Mutating a minibinder against a DUF695 protein

The target is the DUF695 domain-containing protein from Mitsuaria sp. 7.

Target sequence: MNFLELFRRQRSRPETKFSEEAEAYLRTWRIYDISNDVLNQKLVVRLKLTKPVLAELKPLHHAVVITWPYESEDSMPPSDVNQAQLQFERSLDPLTCDNGNSESVRVTTGAKVKEWLFYAESTDIFMKGMNDLLKGQPAFPVKIEFFNDPDWAIWQETNYLRDANAPMT

Starting binder: SLASRGYRINPIFAGAPFSPDQPEDTLLQILDELVRPIGVFEEVSEEEEQAQIRELREILVKGDQERLREFLARIAEESRRRR

A model of the two together, with the target as the first chain:
């Protein structure tokens, strides 16, 4: 069986659309496992590798930095904290989905803090949307900071991670 | 930068070898970040979670990027069917 015949057989499978979504994910986001033995720290970073298309269409000039400090014997959150953090993140998903006015661009977990980085056109719209989406839920122990960052300098601090995506060295 | 402060950087999707000694809490965090952008937030049983963590460790230690794609596709399909 040659490659074209194998490829045709796989293209008839029911999950073809989903494979395209997974491939788009692999082009857009990268996960990094980061460690520092001197500081006894581990970090997991999910980074959007390129500026999203929305940033070309709207002035996403405000960095929104959300931090959730946690207590842990290790670098990663305990299971109950991690589940609450996922619930928080899930609740905010509509802020960055279809026709959104913001983009999620980095998530950093480790060293007893989880940090979400967004860029938004309007901090007022972002906060109103966030408050509406969290209504009726327990208060999450987060700190929210806003920065006027038209050049995306906070996201660009991670350019050395993007360079580490080069082929194996 | 993190590199200038003594951090070692291992990109997951670059196919770099992964230490087999990684703690389970780190693997769980990697798993959660891997599936979040494809919309998977559902809790699974503790038994299924442990199976996912074991499979992820094997994939990452071997650097098997094609199997990683298949793993993510399966998890997202299962998540979609549960809804």
């Amino acid at each position: 069986m040659n490659f074209l015949e194998l490829f045709r057989r796989q293209r008839s499978r029911p999950e073809t659309k989903f494979s395209e979504e997974a491939e788009a994910y692999l082009r857009t986001w990268r996960i990094y496992d980061i460690s520092n033995d001197v500081l006894n720290q581990k970090l997991v970073v999910r980074l959007k590798l390129t500026k999203p298309v929305l940033a070309e269409l709207k002035p996403l000039h405000h960095a929104v930095v959300i931090t959730w400090p946690y207590e842990s014997e290790d670098s990663m959150p305990p299971s109950d904290v991690n589940q609450a953090q996922l619930q928080f993140e899930r609740s905010l998903d509509p802020l960055t989905c279809d026709n959104g006015n913001s983009e999620s661009v980095r998530v950093t977990t480790g060293a007893k803090v989880k940090e979400w980085l967004f860029y938004a056109e309007s901090t007022d719209i972002f906060m109103k949307g966030m408050n509406d989406l969290l209504k009726g839920q327990p208060a999450f122990p987060v700190k929210i900071e806003f920065f006027n960052d038209p050049d995306w300098a906070i996201w660009q601090e991670t350019n050395y991670l993007r360079d580490a995506n080069a082929p194996m060295t | 930068s993190l590199a200038s402060r003594g951090y070692r950087i291992n990109p997951i999707f670059a196919g770099a070898p992964f230490s087999p000694d990684q703690p389970e809490d780190t693997l769980l965090q990697i798993l959660d970040e891997l599936v979040r952008p494809i919309g998977v937030f559902e809790e699974v049983s503790e038994e299924e979670e442990q199976a996912q963590i074991r499979e992820l460790r094997e994939i990452l230690v071997k650097g098997d990027q094609e199997r990683l794609r298949e793993f993510l596709a399966r998890i997202a399909e299962e998540s979609r069917r549960r809804r």

All structures and binding outcomes here are computed predictions, with no measurements behind them.

1. Upon p.Phe13His + p.Asp25Ile + p.Ile30Phe + p.Leu34Arg, the complex is predicted to form far less readily. No reliable pose emerges. Binder Phe13, Ile30 and Leu34 originally rest against target Leu26, Val44 and Ile31, respectively, so a charged arginine may disrupt this hydrophobic packing. The starting design remains the running best.

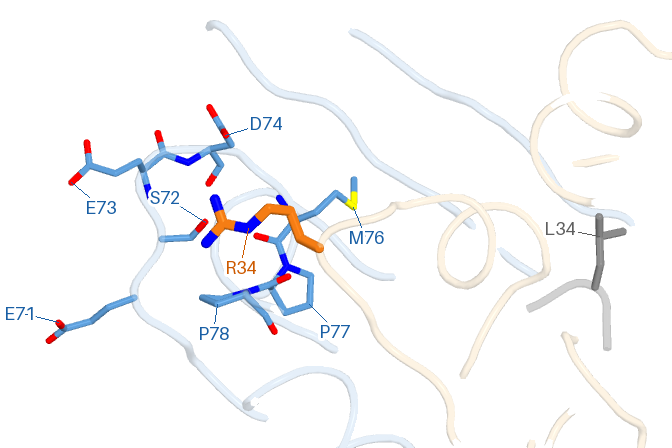
Overlay of p.Leu34Arg on the earlier pose, with the old side chain gray, the new one orange, and target residues including Asp74 and Met76 blue. The close-ups each come from a single predicted structure, whose polar contacts are dashed; the text goes by what most predictions agree on, which may be fewer bonds.

2. In this model, p.Phe18Asn + p.Gln22Thr + p.Pro37Gln + p.Leu72Tyr appears to leave the binder much worse at binding. The pose shifts. Binder Gln37 hydrogen-bonds to the backbone of target Trp29, but position 18 loses its contact with target Asp33, and position 22 its hydrogen bonds to target Asp33 and Lys42. Threonine may be too short to replace glutamine there.

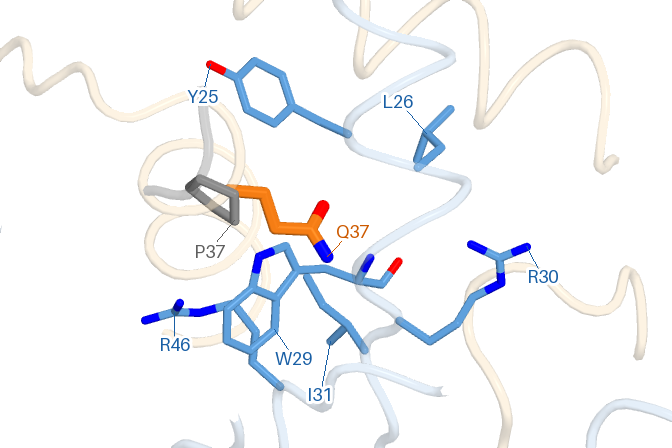
p.Pro37Gln with target Tyr25, Trp29 and Arg46.

3. The predicted binding call for p.Asn10Gly + p.Gln22Gly + p.Arg36Lys is a large loss. The candidate cannot be placed with confidence. Glycine removes the binder Gln22 side chain and may loosen the strand where position 10 pairs with the backbone of target Asp33.

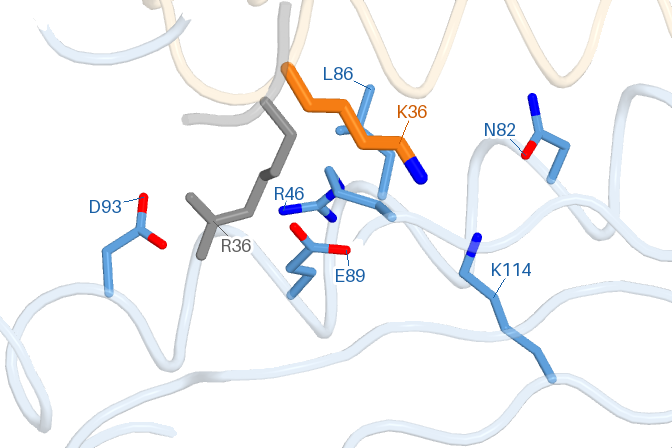
p.Arg36Lys with target Arg46, Glu89 and Asp93.

4. Think of p.Pro17Thr + p.Arg69His + p.Ala76Ile as a predicted downgrade to binding. Binder His69 still touches target Leu26 but lacks arginine's salt bridge to target Glu23. New packing of binder Ile76 against target Glu21 and Ala22 apparently does not compensate.

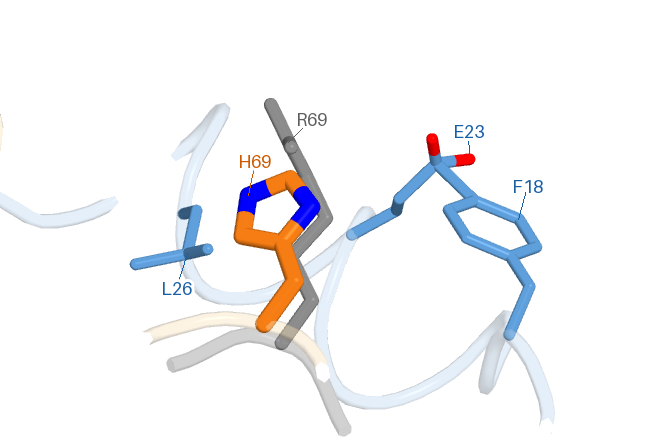
p.Arg69His with target Phe18, Glu23 and Leu26.

5. The combination p.Arg5Ala + p.Pro11Phe + p.Leu28Tyr + p.Pro37Ile makes modelled binding weaker. Binder Phe11 adds contact with target Ala164, and binder Ile37 with target Leu26 and Ile31. These gains do not explain the decline, though a shifted pose suggests the bulkier side chains fit awkwardly.

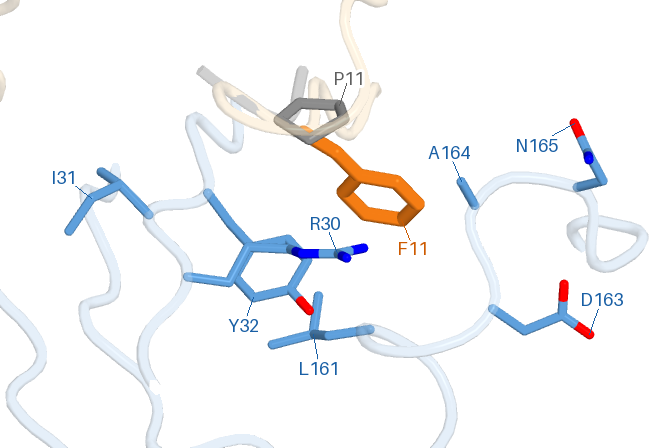
p.Pro11Phe with target Tyr32 and Ala164.

6. Upon p.Ser1Asp + p.Arg5Ala + p.Glu33Gln, the complex is predicted to form about as readily. Binder position 33 gives up salt bridges to target Arg46 and Lys114, but glutamine hydrogen-bonds to that arginine and avoids the like charge of target Glu89. These effects may cancel, and the running best is unchanged.

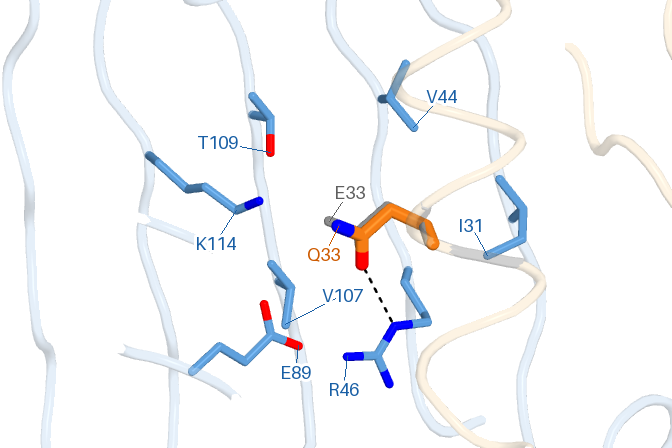
p.Glu33Gln with target Arg46, Glu89 and Lys114.

7. In this model, p.Gly6Pro + p.Glu33Leu + p.Arg69Gly + p.Glu77Met appears to leave the binder far worse at binding. Without a dependable pose, the cause is uncertain. Unlike glutamate or glutamine, binder Leu33 offers target Arg46 no polar partner, and binder Gly69 has no side chain to lay against target Leu26.

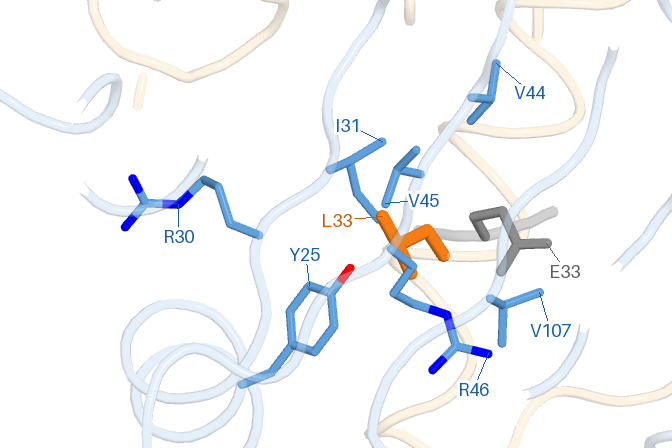
p.Glu33Leu overlaid on the earlier pose, with target Ile31, Arg46 and Val107.

8. The computed binding call for p.Tyr7Asn + p.Ile9Met + p.Phe13Leu + p.Leu34Gln is a large loss. No convincing complex results. In the running best, binder Ile9 nestles against target Ile34, Tyr160 and Leu161, and binder Leu34 against target Ile31. Flexible methionine and polar glutamine may suit these hydrophobic sites poorly.

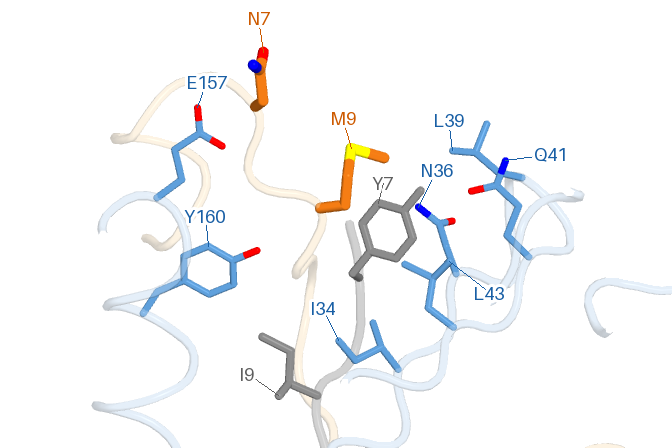
p.Ile9Met and p.Tyr7Asn overlaid on the earlier pose, with target Ile34, Asn36 and Tyr160.

9. Think of p.Ala3Met + p.Leu28Lys + p.Glu33Lys + p.Leu72Ala as a steep downgrade to predicted binding. The pose is unresolved. Binder Lys33 would face target Arg46 and Lys114, plausibly turning attraction into repulsion, while binder Ala72 shortens a side chain that touches target Tyr25.

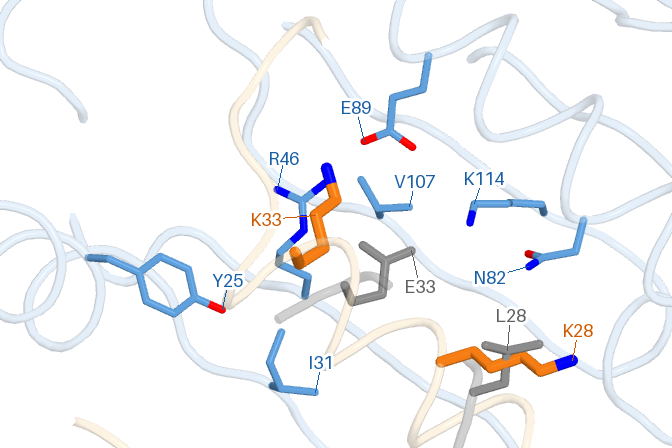
p.Glu33Lys and p.Leu28Lys overlaid on the earlier pose, with target Arg46, Asn82 and Lys114.

10. The set p.Asp25His + p.Leu34Ile + p.Arg69Ala makes predicted binding weaker. Binder His25 replaces a like-charge encounter with target Asp74 by a hydrogen bond, and binder Ile34 still meets target Ile31. However, binder Ala69 loses target Glu23 and Leu26, touching target Phe7 instead, which may outweigh the gain.

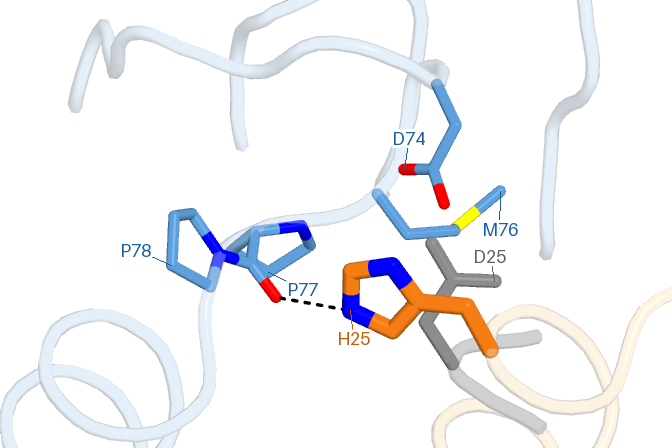
p.Asp25His with target Asp74, Met76 and Pro77.

11. Upon p.Tyr7Phe + p.Phe41Trp + p.Ala73Leu, the complex is expected to form about as readily. Lacking a hydroxyl, binder Phe7 loses the hydrogen bond to target Gln41, though it reaches target Leu39. Binder Trp41 spreads onto target Leu86 and Glu89. The extra packing brings no net benefit, and nothing is carried forward.

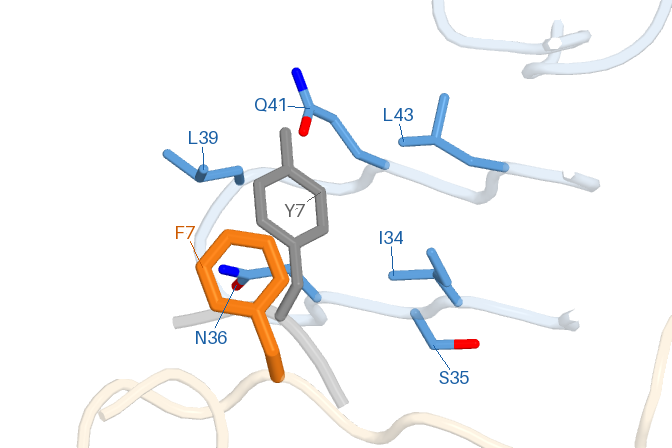
p.Tyr7Phe with target Ile34, Leu39 and Gln41.

12. In this model, p.Asn10Ser + p.Pro37Leu + p.Arg69Tyr appears to leave the binder better at binding. Binder Ser10 preserves backbone pairing with target Asp33, and binder Leu37 stays against target Trp29 and Arg46. Binder Tyr69 trades a salt bridge for packing across target Glu23, Leu26 and Arg27. The broad ring may help, as may leucine's greater helix preference than proline's, but neither is isolated. This candidate becomes the running best.

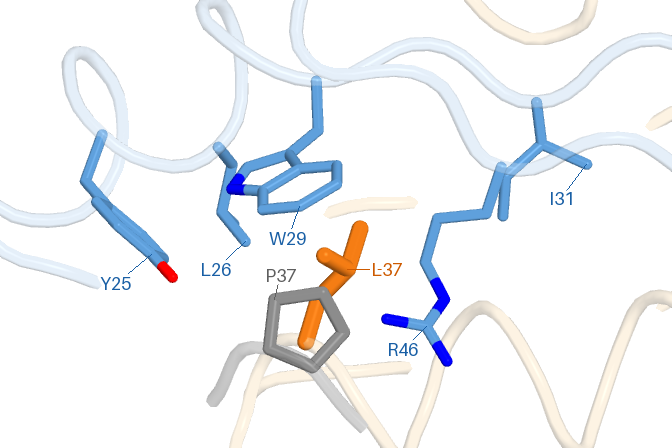
p.Pro37Leu with target Tyr25, Trp29 and Arg46.

13. The predicted binding call for p.Ser1Ala + p.Phe41His + p.Tyr69Glu is a loss. Binder Glu69 gains a salt bridge to target Arg27 but forfeits the ring's packing and puts negative charge beside target Glu23, probably a poor exchange. Binder His41 keeps contact with target Arg90.

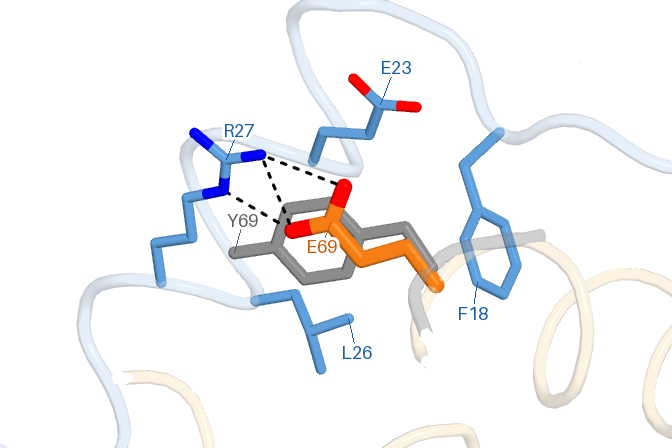
p.Tyr69Glu with target Glu23, Leu26 and Arg27.

14. Think of p.Pro11Asp + p.Asp32Gln + p.Phe41His + p.Ala73Arg as a predicted upgrade to binding. Binder Asp11 retains its packing and adds a salt bridge to target Arg30, while binder Arg73 adds a hydrogen bond to the backbone of target Thr16. Binder Gln32 still bonds to target Asn82 and also leans on target Leu86. Binder His41 only grazes the target, so the other mutations seem likelier contributors. All four enter the running best.

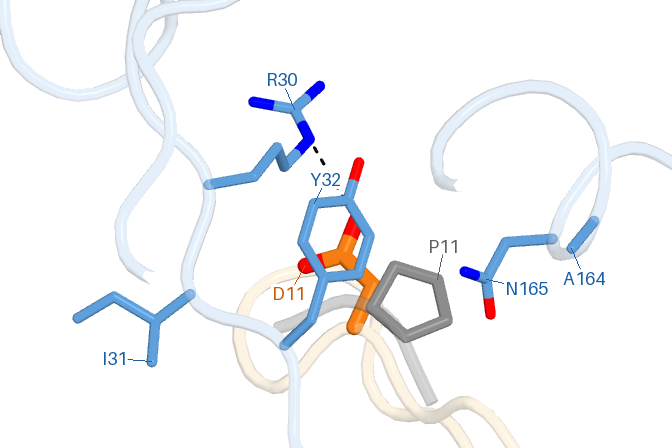
p.Pro11Asp with target Arg30 and Tyr32.

15. The set p.Leu2Phe + p.His41Thr + p.Arg83Gln makes modelled binding essentially no different. Binder position 2 moves from target Tyr160 to target Ile34 and Leu43, perhaps an even hydrophobic trade. Binder Gln83 removes a positive charge near target Arg8, but binder Arg73 loses its hydrogen bond. The running best stands.

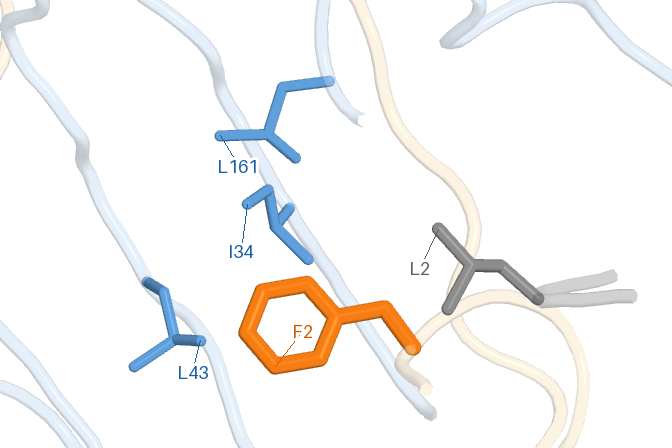
p.Leu2Phe with target Ile34, Leu43 and Leu161, the old binder overlaid on the new pose.

16. Upon p.Tyr7Ser + p.Ser10Val + p.His41Asp, the complex is predicted to form about as readily. Binder Ser7 hydrogen-bonds to target Asn36 in place of packing against it, and binder Val10 maintains the strand pairing. Binder Asp41 forms a salt bridge with target Arg90, possibly offset by nearby target Asp93. These mutations are not kept.

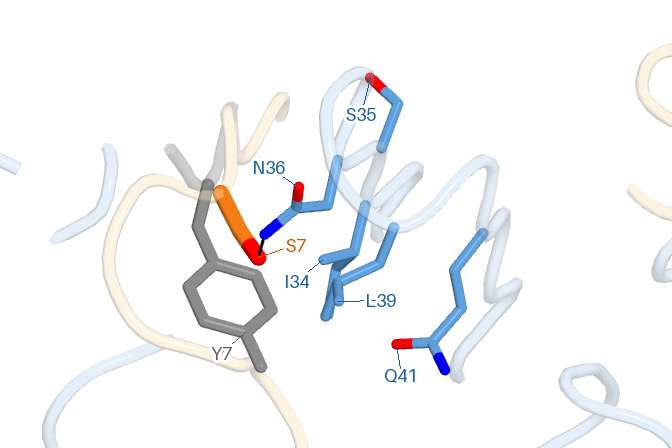
p.Tyr7Ser with target Asn36 and Gln41.

17. In this model, p.Leu34Arg + p.Tyr69Ile + p.Leu72His + p.Arg83Ile appears to leave the binder much worse at binding. No trustworthy pose is found. Arginine again replaces the leucine covering target Ile31, and changing binder Tyr69 and Leu72 may also disturb packing around target Phe18.

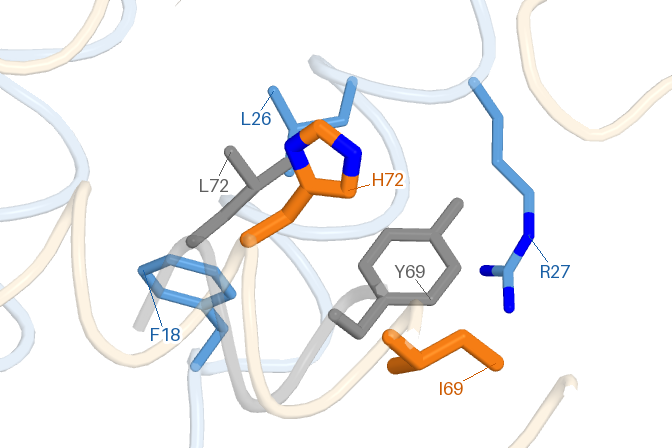
p.Tyr69Ile and p.Leu72His overlaid on the earlier pose, with target Phe18, Leu26 and Arg27.

18. The combination p.Ile12Met + p.Ile38Arg + p.Glu77Val makes predicted binding weaker. Binder Met12 keeps backbone pairing with target Ile31, but binder Arg38 loses isoleucine's hydrophobic contact with target Phe3. The pose shifts, separating binder Phe13 from target Ile31 and binder Phe18 from target Asp33, which may account for the decline.

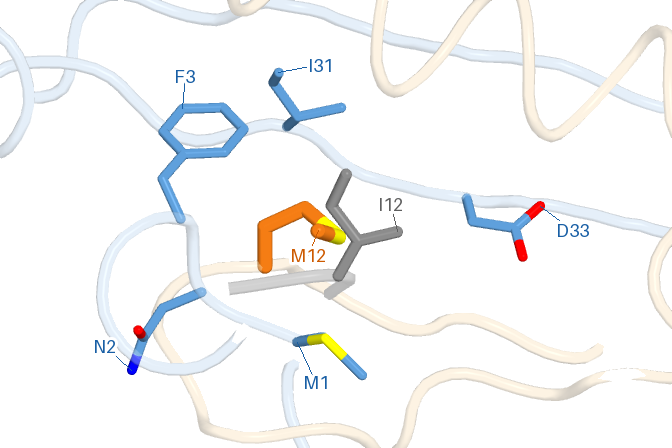
p.Ile12Met with target Phe3, Ile31 and Asp33.

The overall best is candidate 14, predicted to bind far better than the start. It carries p.Asn10Ser + p.Pro11Asp + p.Asp32Gln + p.Pro37Leu + p.Phe41His + p.Arg69Tyr + p.Ala73Arg.

Final binder: SLASRGYRISDIFAGAPFSPDQPEDTLLQILQELVRLIGVHEEVSEEEEQAQIRELREILVKGDQERLYEFLRRIAEESRRRR

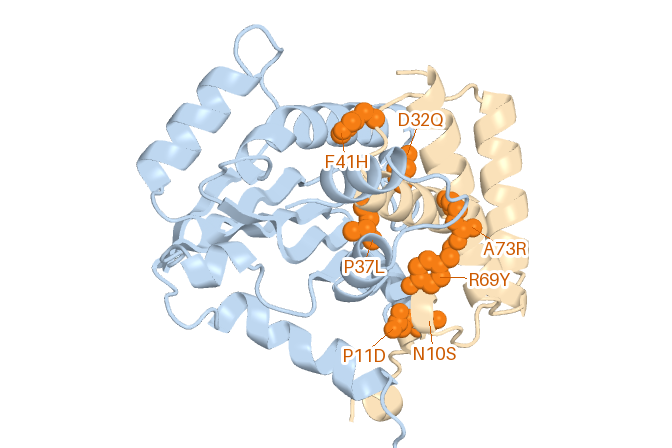
The final complex, with the target pale blue, the binder pale orange and side chains that differ from the start as orange spheres.

Because mutations always come in groups, preferences at single positions are inferences. The predictions favor backbone pairing of binder positions 8, 10 and 12 with target Ser35, Asp33 and Ile31, supported by hydrophobic binder Ile9 and an aspartate at 11 facing target Arg30. They also favor binder Gln22 reaching target Asp33 and Lys42. In the binder's first helix, they favor glutamine at 32, glutamate or glutamine at 33 facing target Arg46, and leucines at 34 and 37 against target Ile31 and Trp29. In its third helix, they favor Tyr69, Leu72 and Arg73 gathered around target Phe18.

Binder positions 2, 7 and 41 seem tolerant. The predictions argue against glycine at binder position 10, short side chains at 22, leucine or lysine at 33, polar or charged residues at 34 and 38, and small or acidic residues at 69. Added contacts alone do not reliably improve predicted binding, especially when the pose shifts.